Client: My target is a DUF3060 domain-containing protein from Mycolicibacterium, possibly just one domain of it, and my binder is a nanobody.

Target sequence: MVAGLLTVPLAVGAPHAAAVNDDTHIVGTGVTQTLDCHGGTLFVNGSGNNITAFGTCWAVTVQGSSNTVIADTIINDVTAYGFNQTVIFHNGDPALIDVGHQLGLGNRLNKIP

Starting nanobody: QVQLVESGGRLVQTGGSLRLSCAASGDTDRIVLSGWFRQAPGKEREFVAAIVVDTGFSYYADSVAGRFTISRDNAKNTVALQMNSLKPEDTAIYYCAAVARYSRGDLSGYWGQGTQVTVSS

In silico complex, binder last:
Amino acid sequence: MVAGLLTVPLAVGAPHAAAVNDDTHIVGTGVTQTLDCHGGTLFVNGSGNNITAFGTCWAVTVQGSSNTVIADTIINDVTAYGFNQTVIFHNGDPALIDVGHQLGLGNRLNKIP
Amino acid sequence: QVQLVESGGRLVQTGGSLRLSCAASGDTDRIVLSGWFRQAPGKEREFVAAIVVDTGFSYYADSVAGRFTISRDNAKNTVALQMNSLKPEDTAIYYCAAVARYSRGDLSGYWGQGTQVTVSS
Repeated sequence: MVAGLLTVPLAVGAPHAAAVNDDTHIVGTGVTQTLDCHGGTLFVNGSGNNITAFGTCWAVTVQGSSNTVIADTIINDVTAYGFNQTVIFHNGDPALIDVGHQLGLGNRLNKIP
Repeated sequence: QVQLVESGGRLVQTGGSLRLSCAASGDTDRIVLSGWFRQAPGKEREFVAAIVVDTGFSYYADSVAGRFTISRDNAKNTVALQMNSLKPEDTAIYYCAAVARYSRGDLSGYWGQGTQVTVSS
């Protein structure tokens, strides 16, 4: 399957980065990036991406394989489609929705204070 | 409840192609993930491919990437697996699988009966 290798048009460290519908989309393979969710949803699609999200995310959705997200605060939900993905966060009480788990596909969705 | 019925498994030669289909019935509006797994004799069931219903994003096991393509019919109750460049090691019973979501955090997995694919040397 061709995961579209896309240039990430939005980067943490710019004064602001435009997000699609106030959301941030990471699409790629092996992307390493630090960003601020600005209260929106972080989508990570692809494989082997490593994202650090400071500030507050409304939600985090990971699709694919071997993606890692370390977030500060997640409010509404963490949703994982696929396998071998990790989402760790320090604050918030989001719903943890591991879709792949129902078919024996492993993801790790944890709050670690 | 979701019922899944596979079809299309048969004997093919190495290098051949085959398309499997999976028809879903029951709570089909609740399906959020569809996929294919396979099991060869004496081996554990292994992941082959899956497609996320809402986004259309698909992902594959390394062993089939580039040769197999999963798709979902726009009529919405069928999922297909196009298998190209088949090898003897693809011989297995192929199972359709789905995850349905009934409420926030309430998910259930469902499996079909399987369809036999045999790839001859």

How does the starting design sit?

Consultant: All the structures and outcomes here are model predictions, untested by experiment. Numbering runs sequentially along each chain, without an antibody scheme.

The binder's framework residues Phe37, Phe47 and Trp111 cover a hydrophobic patch formed by target Phe83, Leu103 and Leu105. CDR2 meets strands and loops: binder Val52 rests on target Tyr81, Thr55 hydrogen-bonds to target Gln63, Phe57 lies over target Asn45, Gln63 and Gly64, and Tyr59 packs on target Gly82 and Phe83, bonding to the Gly82 backbone.

Both chains have a Val99. The target's is helical and touches the binder's Leu33 in CDR1 and Val99 in CDR3. Also in CDR3, Ala97 meets target Leu103, Leu107 meets target Gln102, and Arg104 reaches the backbone of target Asn76.

Client: All my mutations are in the binder. I'm worried Ser58Lys with Val99Ile might wreck binding. Should I be?

Consultant: Yes, binding is predicted to be far worse than at the start, with no reliable pose. Binder Ser58 has no steady contact, while binder Val99 nestles against target Val99, Gln102 and Leu103. Isoleucine's extra carbon may crowd that spot, though the lysine could also be responsible.

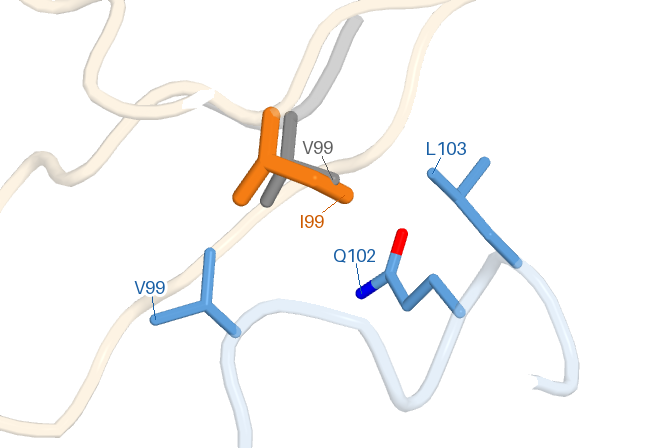
Binder Val99Ile beside target Val99, Gln102 and Leu103, with the old side chain gray, the new one orange and target residues blue. In every panel, a dashed line is a polar contact in that particular model; the text counts only contacts that most of the models share.

Client: Is binding lower or higher after Val52Phe and Ser58Asn?

Consultant: Much lower, the prediction says, and the binder's placement becomes uncertain. Binder Val52 fits against target Tyr81, where a phenyl ring may be too bulky. Binder Ser58 has no steady target contact to lose, but its replacement can't be cleared of blame.

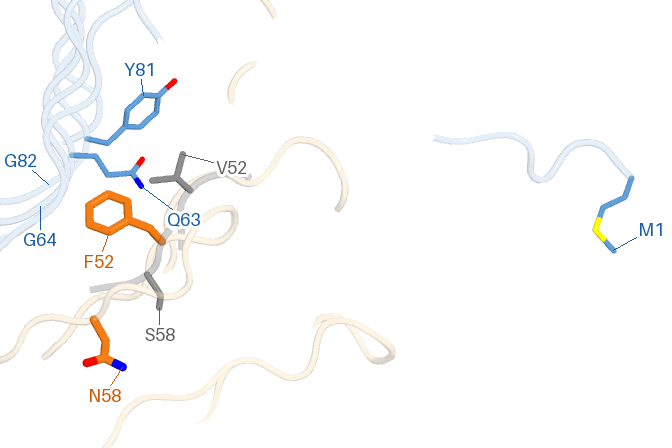
Val52Phe and Ser58Asn with target Gln63, Gly64, Tyr81 and Gly82.

Client: Give me a call on Phe57Lys with Leu107Gly: keep, cut, or indifferent?

Consultant: Cut; predicted binding falls sharply, and no convincing pose emerges. Binder Phe57 offers a flat face to target Asn45, Gln63 and Gly64, which a flexible, charged lysine would imitate poorly. Glycine at binder 107 removes the side chain that leans on target Gln102.

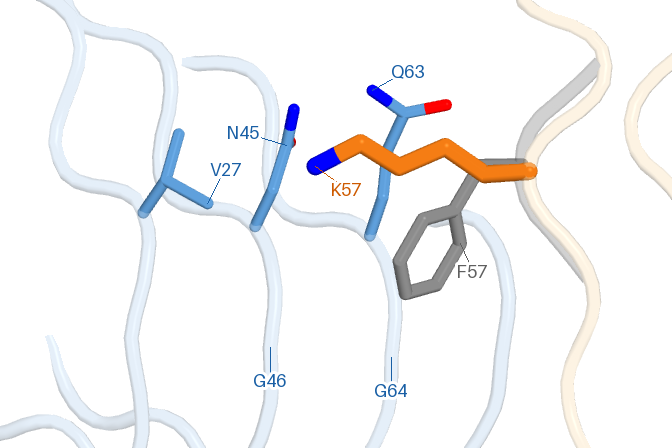
Phe57Lys laid onto the earlier pose, near target Asn45, Gln63 and Gly64.

Client: Should I worry about Leu33His, Arg101Ile, Leu107Met and Gly109Val together?

Consultant: Yes, they are expected to weaken binding greatly, leaving no dependable pose. Binder Leu33 and Leu107 contact target Val99 and Gln102, respectively. Binder Arg101 only grazes target Ile97, and Gly109 grazes target Gln102 and Leu103. A branched valine might not fit beside that helix, but four changes obscure the cause.

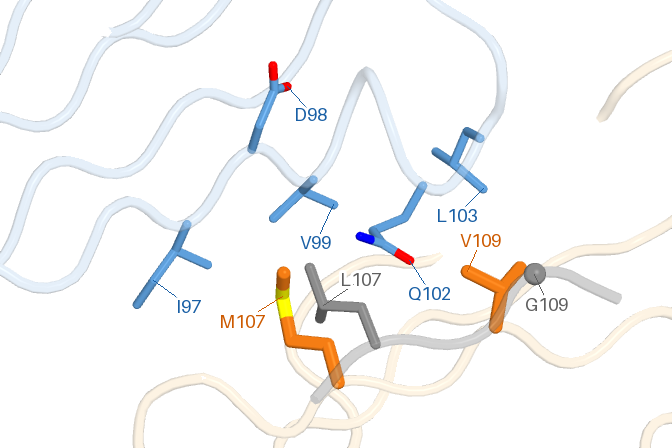
Leu107Met and Gly109Val beside target Ile97, Val99, Gln102 and Leu103.

Client: Does binding go down or up with Thr55Leu and Val99Tyr?

Consultant: Far down in the model, which cannot settle on a pose. Leucine lacks the hydroxyl of binder Thr55, so its side chain cannot hydrogen-bond to target Gln63. Tyrosine puts a large ring where binder Val99 meets the target helix. Either could explain the loss.

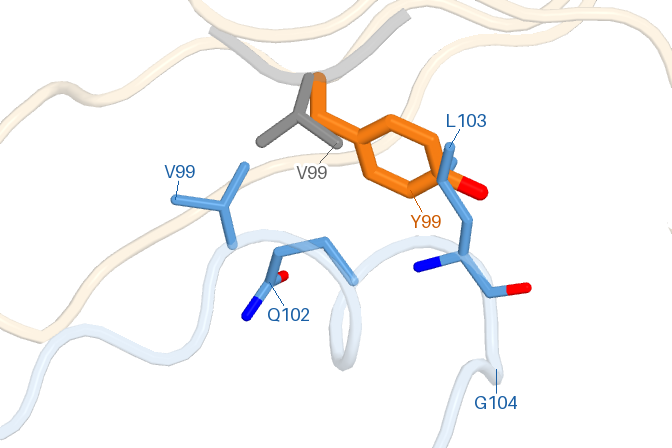
Val99Tyr laid onto the earlier pose, against target Val99, Gln102 and Leu103.

Client: Leu107Phe, Ser108Gly and Gly109Trp: keep, cut, or indifferent?

Consultant: Cut; modelled binding is much poorer, with no trustworthy pose. All three original binder residues lie by target Gln102, with Leu107 packing and the others just brushing it. Two aromatic rings may overfill the space, and the glycine may loosen CDR3.

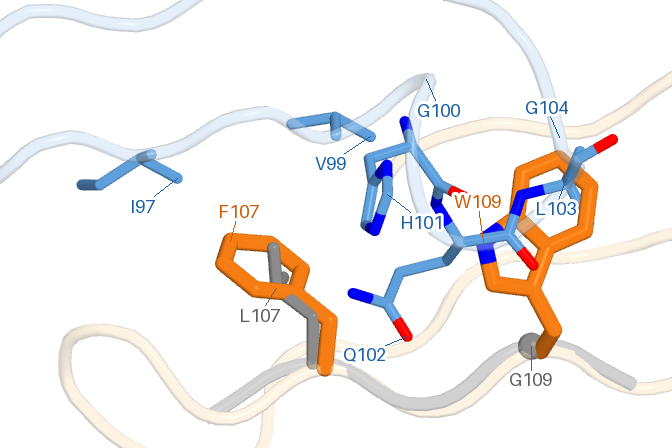
Leu107Phe and Gly109Trp laid onto the earlier pose, around target Val99, Gln102 and Leu103.

Client: Could Leu33Lys, Arg104Tyr, Leu107Asp and Gly109Leu ruin binding?

Consultant: Yes, a severe loss is predicted, and the pose is unresolved. Binder Arg104 bonds to the target Asn76 backbone and packs on target Ala95, a reach tyrosine may not reproduce. The binder leucines touching target Val99 and Gln102 both become charged, and position 109 gains bulk. The starting design remains the running best.

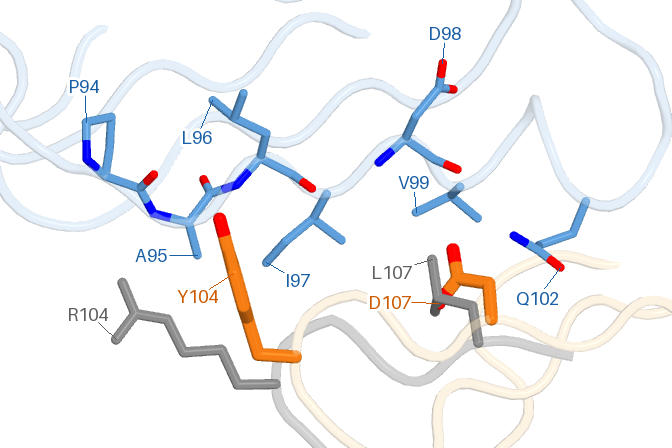
Leu107Asp and Arg104Tyr laid onto the earlier pose, near target Ala95, Ile97 and Gln102.

Client: Is binding lower or higher after Asp29Phe, Val32Ile, Ser34Asp and Ala100Val?

Consultant: Neither; it is predicted to be essentially the same. Binder positions 29, 34 and 100 have no steady target contact before or after. Binder Val32 skims target Tyr81 and Val99, and the longer isoleucine packs on that valine. The added contact brings no clear net gain here, so none of these is carried forward.

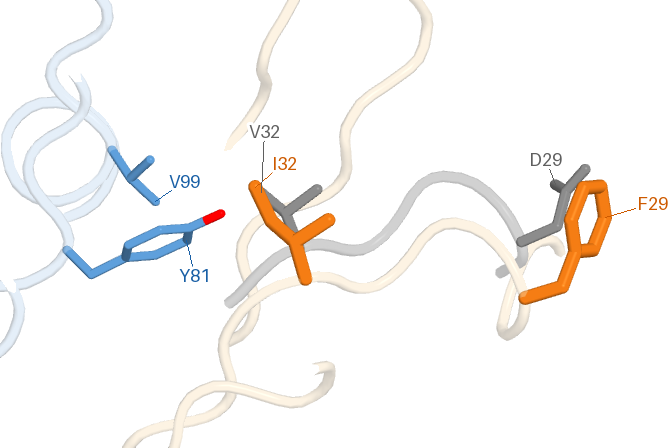
Val32Ile and Asp29Phe, with target Tyr81 and Val99.

Client: What's your call on Gly105Thr with Ser108Lys?

Consultant: Keep; predicted binding improves. Binder Gly105 has no steady contact, whereas threonine lightly touches target Ala95 and Ile97. Binder Lys108 only brushes target Gln102, as serine does. Nearby, binder Leu107 gains packing on target Ile97, so perhaps replacing a flexible glycine steadies the loop. The two share the credit and go into the new running best.

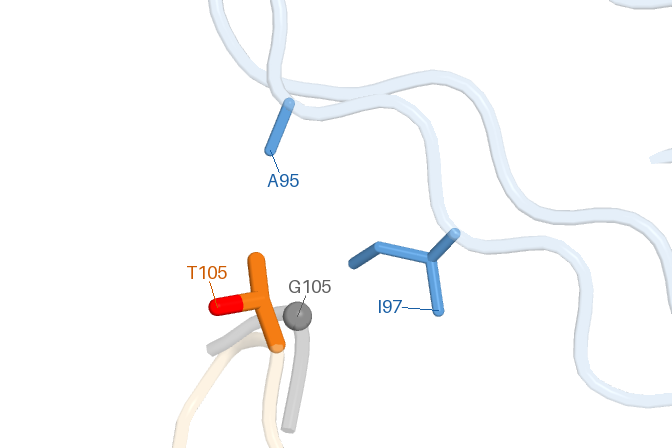
Gly105Thr beside target Ala95 and Ile97.

Client: I'm uneasy about adding Val52Phe and Tyr59Met. Should I be?

Consultant: Yes, computed binding drops far below the running best. Binder Phe52 touches target Gln63 as well as Tyr81. But where binder Tyr59 covers target Gly64, Tyr81, Gly82 and Phe83, methionine holds only the glycines, and binder Leu107 loses target Ile97. The missing aromatic face may matter, although Phe52 has now appeared in two poor mutants.

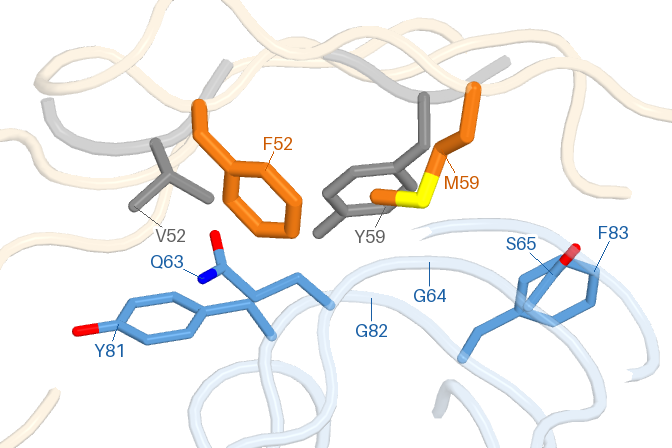
Tyr59Met and Val52Phe among target Gln63, Gly64, Tyr81, Gly82 and Phe83.

Client: Lower or higher with Thr55Gln, Val99Leu, Arg101Thr and Leu107Ser?

Consultant: Far lower by prediction, with no credible pose. Glutamine may be too long to preserve binder Thr55's bond to target Gln63, and leucine again enlarges binder 99 against the helix. Serine is unlikely to match binder Leu107's packing on target Ile97, Val99 and Gln102. Binder Arg101 has only a glancing contact with target Ile97 to lose.

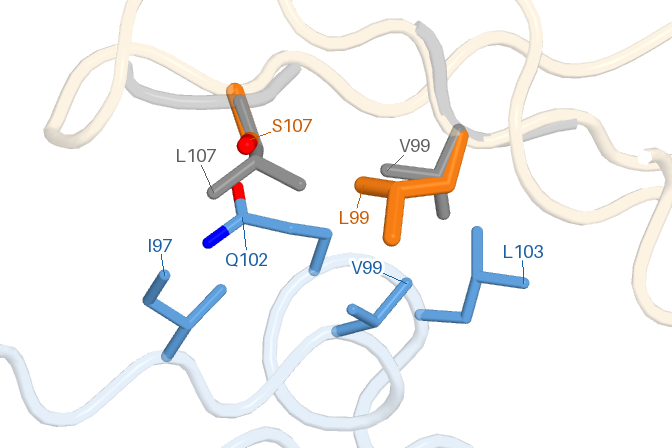
Val99Leu and Leu107Ser laid onto the earlier pose, by target Ile97, Val99, Gln102 and Leu103.

Client: Keep, cut, or indifferent on Leu33Glu, Thr55Asn and Arg101Gln?

Consultant: Keep; binding is expected to improve, and all three join the running best. Binder Glu33 retains leucine's contact with target Val99 and adds Tyr81, which binder Tyr59 gives up. Glutamate's carbon stem can pack despite its charged tip. Binder Asn55, short and polar like threonine, preserves the bond to target Gln63, and binder Gln101 still just grazes target Ile97. These contacts don't reveal which mutation helps.

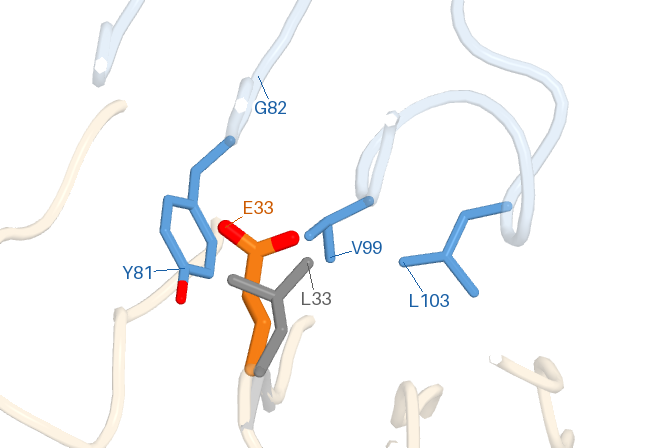
Leu33Glu beside target Tyr81, Gly82, Val99 and Leu103.

Client: Might Asn55Ser, Phe57Met and Tyr59His damage binding?

Consultant: Yes, badly, according to the prediction, and no firm pose remains. Serine may be too short to replace binder Asn55's bond to target Gln63. Binder Phe57 and Tyr59 spread over a surface including target Gly46, Gly64 and Gly82. Glycines leave backbone exposed for broad rings to lie on, and methionine and histidine probably cover it less well.

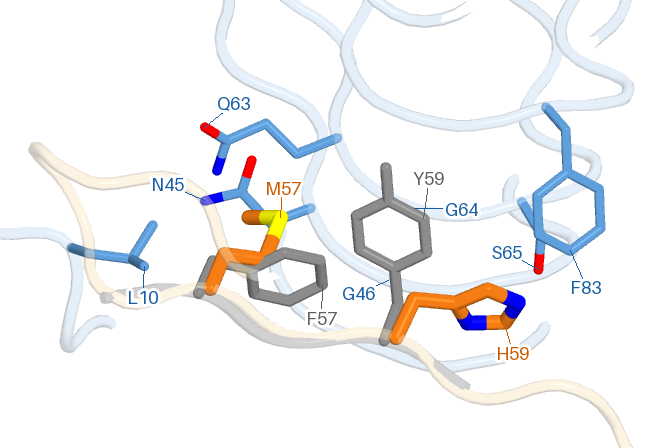
Tyr59His and Phe57Met laid onto the earlier pose, near target Asn45, Gly46, Gln63, Gly64 and Phe83.

Client: Which way does binding move with Val32Asn, Asn55Phe, Arg104His and Lys108Tyr?

Consultant: Steeply down in the model, without a well-defined pose. Phenylalanine cannot replace binder Asn55's hydrogen bond to target Gln63, and histidine probably falls short of target Asn76, which binder Arg104 holds by backbone and side chain. Binder Val32 and Lys108 make only faint contacts, so the lost bonds are likelier suspects.

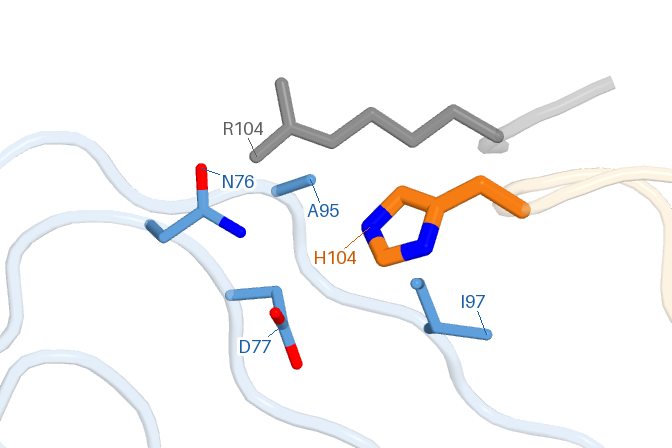
Arg104His near target Asn76, Asp77, Ala95 and Ile97.

Client: Give me a call on Val32Glu, Tyr59Ser, Val99Met and Lys108Ser.

Consultant: Cut; predicted binding is far worse, and the binder sits differently. Position 59 leaves target Gly64, Gly82 and Phe83 to hydrogen-bond with target Ser65 and Ser66. Binder Met99 leaves the helix for target Tyr81, Gly82, Phe83 and Leu105. Binder Glu32 has no steady contact, and Ser108 skims target Val99 and Leu103 instead of Gln102. The new contacts apparently don't make up for the old arrangement.

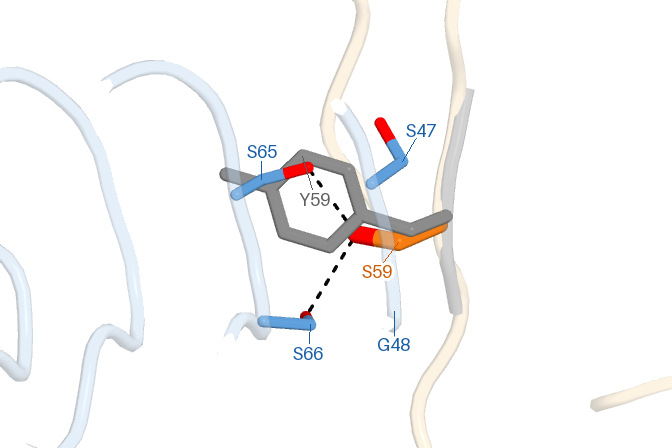
Tyr59Ser, with the old binder laid onto the new pose, near target Ser47, Gly48, Ser65 and Ser66.

Client: I'm worried Val32Ile, Ser34Asn, Val52Ile and Gly109Ala might wreck binding. Should I be?

Consultant: No, they are predicted to enhance it, and all four are kept. Binder Ile32 packs on target Val99, Ile52 adds target Gln63 to Tyr81, and Ala109 turns a faint touch on target Gln102 into packing. Binder position 34 still has no steady contact. Binder Phe57 loses target Gly64 and binder Ala97 loses target Leu103, yet the small additions seem to fill gaps. Val32Ile also appeared in a neutral mutant, so it can't simply be given the credit.

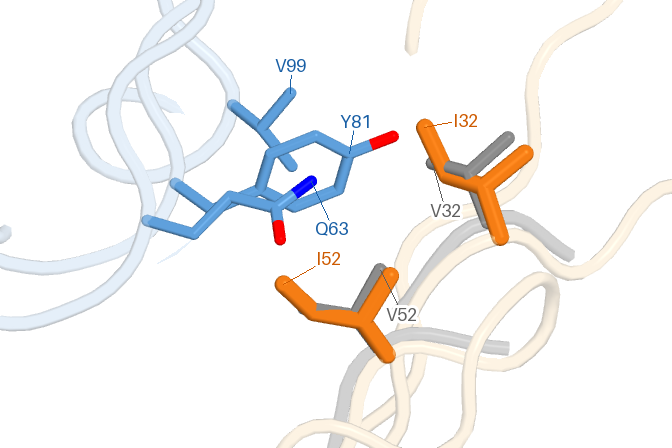
Val52Ile and Val32Ile with target Gln63, Tyr81 and Val99.

Client: Which design is best overall?

Consultant: That one, with far better predicted binding than the start and a confidently modelled interface. It carries Val32Ile, Leu33Glu, Ser34Asn, Val52Ile, Thr55Asn, Arg101Gln, Gly105Thr, Ser108Lys and Gly109Ala.

Final nanobody: QVQLVESGGRLVQTGGSLRLSCAASGDTDRIIENGWFRQAPGKEREFVAAIIVDNGFSYYADSVAGRFTISRDNAKNTVALQMNSLKPEDTAIYYCAAVAQYSRTDLKAYWGQGTQVTVSS

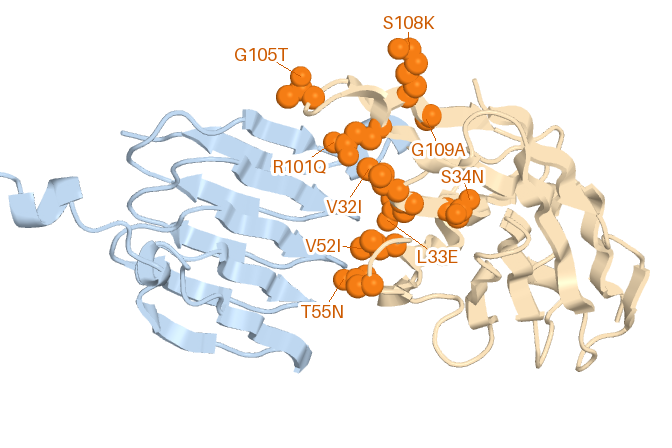
The whole final complex, target pale blue and binder pale orange, with side chains that differ from the start as orange spheres.

Client: So what does this target want from a binder?

Consultant: The predictions favor aromatic cover and closely fitted side chains, though every mutant combines changes, so each position's preference is an inference. Binder Phe37, Phe47 and Trp111, never varied, cover target Phe83, Leu103 and Leu105. Binder Phe57 and Tyr59 supply broad rings for the surface from target Asn45 and Gln63 to Gly82 and Phe83.

Against the target helix, the favored binder residues are valine at 99, leucine at 107, alanine at 109 and isoleucine at 32. Beside target Tyr81, they are glutamate at 33 and isoleucine at 52. For hydrogen bonds, asparagine or threonine at binder 55 suits target Gln63, and arginine at binder 104 reaches target Asn76.

The predictions argue against enlarging binder 99, going beyond alanine at 109, putting phenylalanine at 52 or a positive charge at 33, and replacing Phe57, Tyr59, Arg104 or Leu107. They favor modest additions around those anchors, with the pose preserved.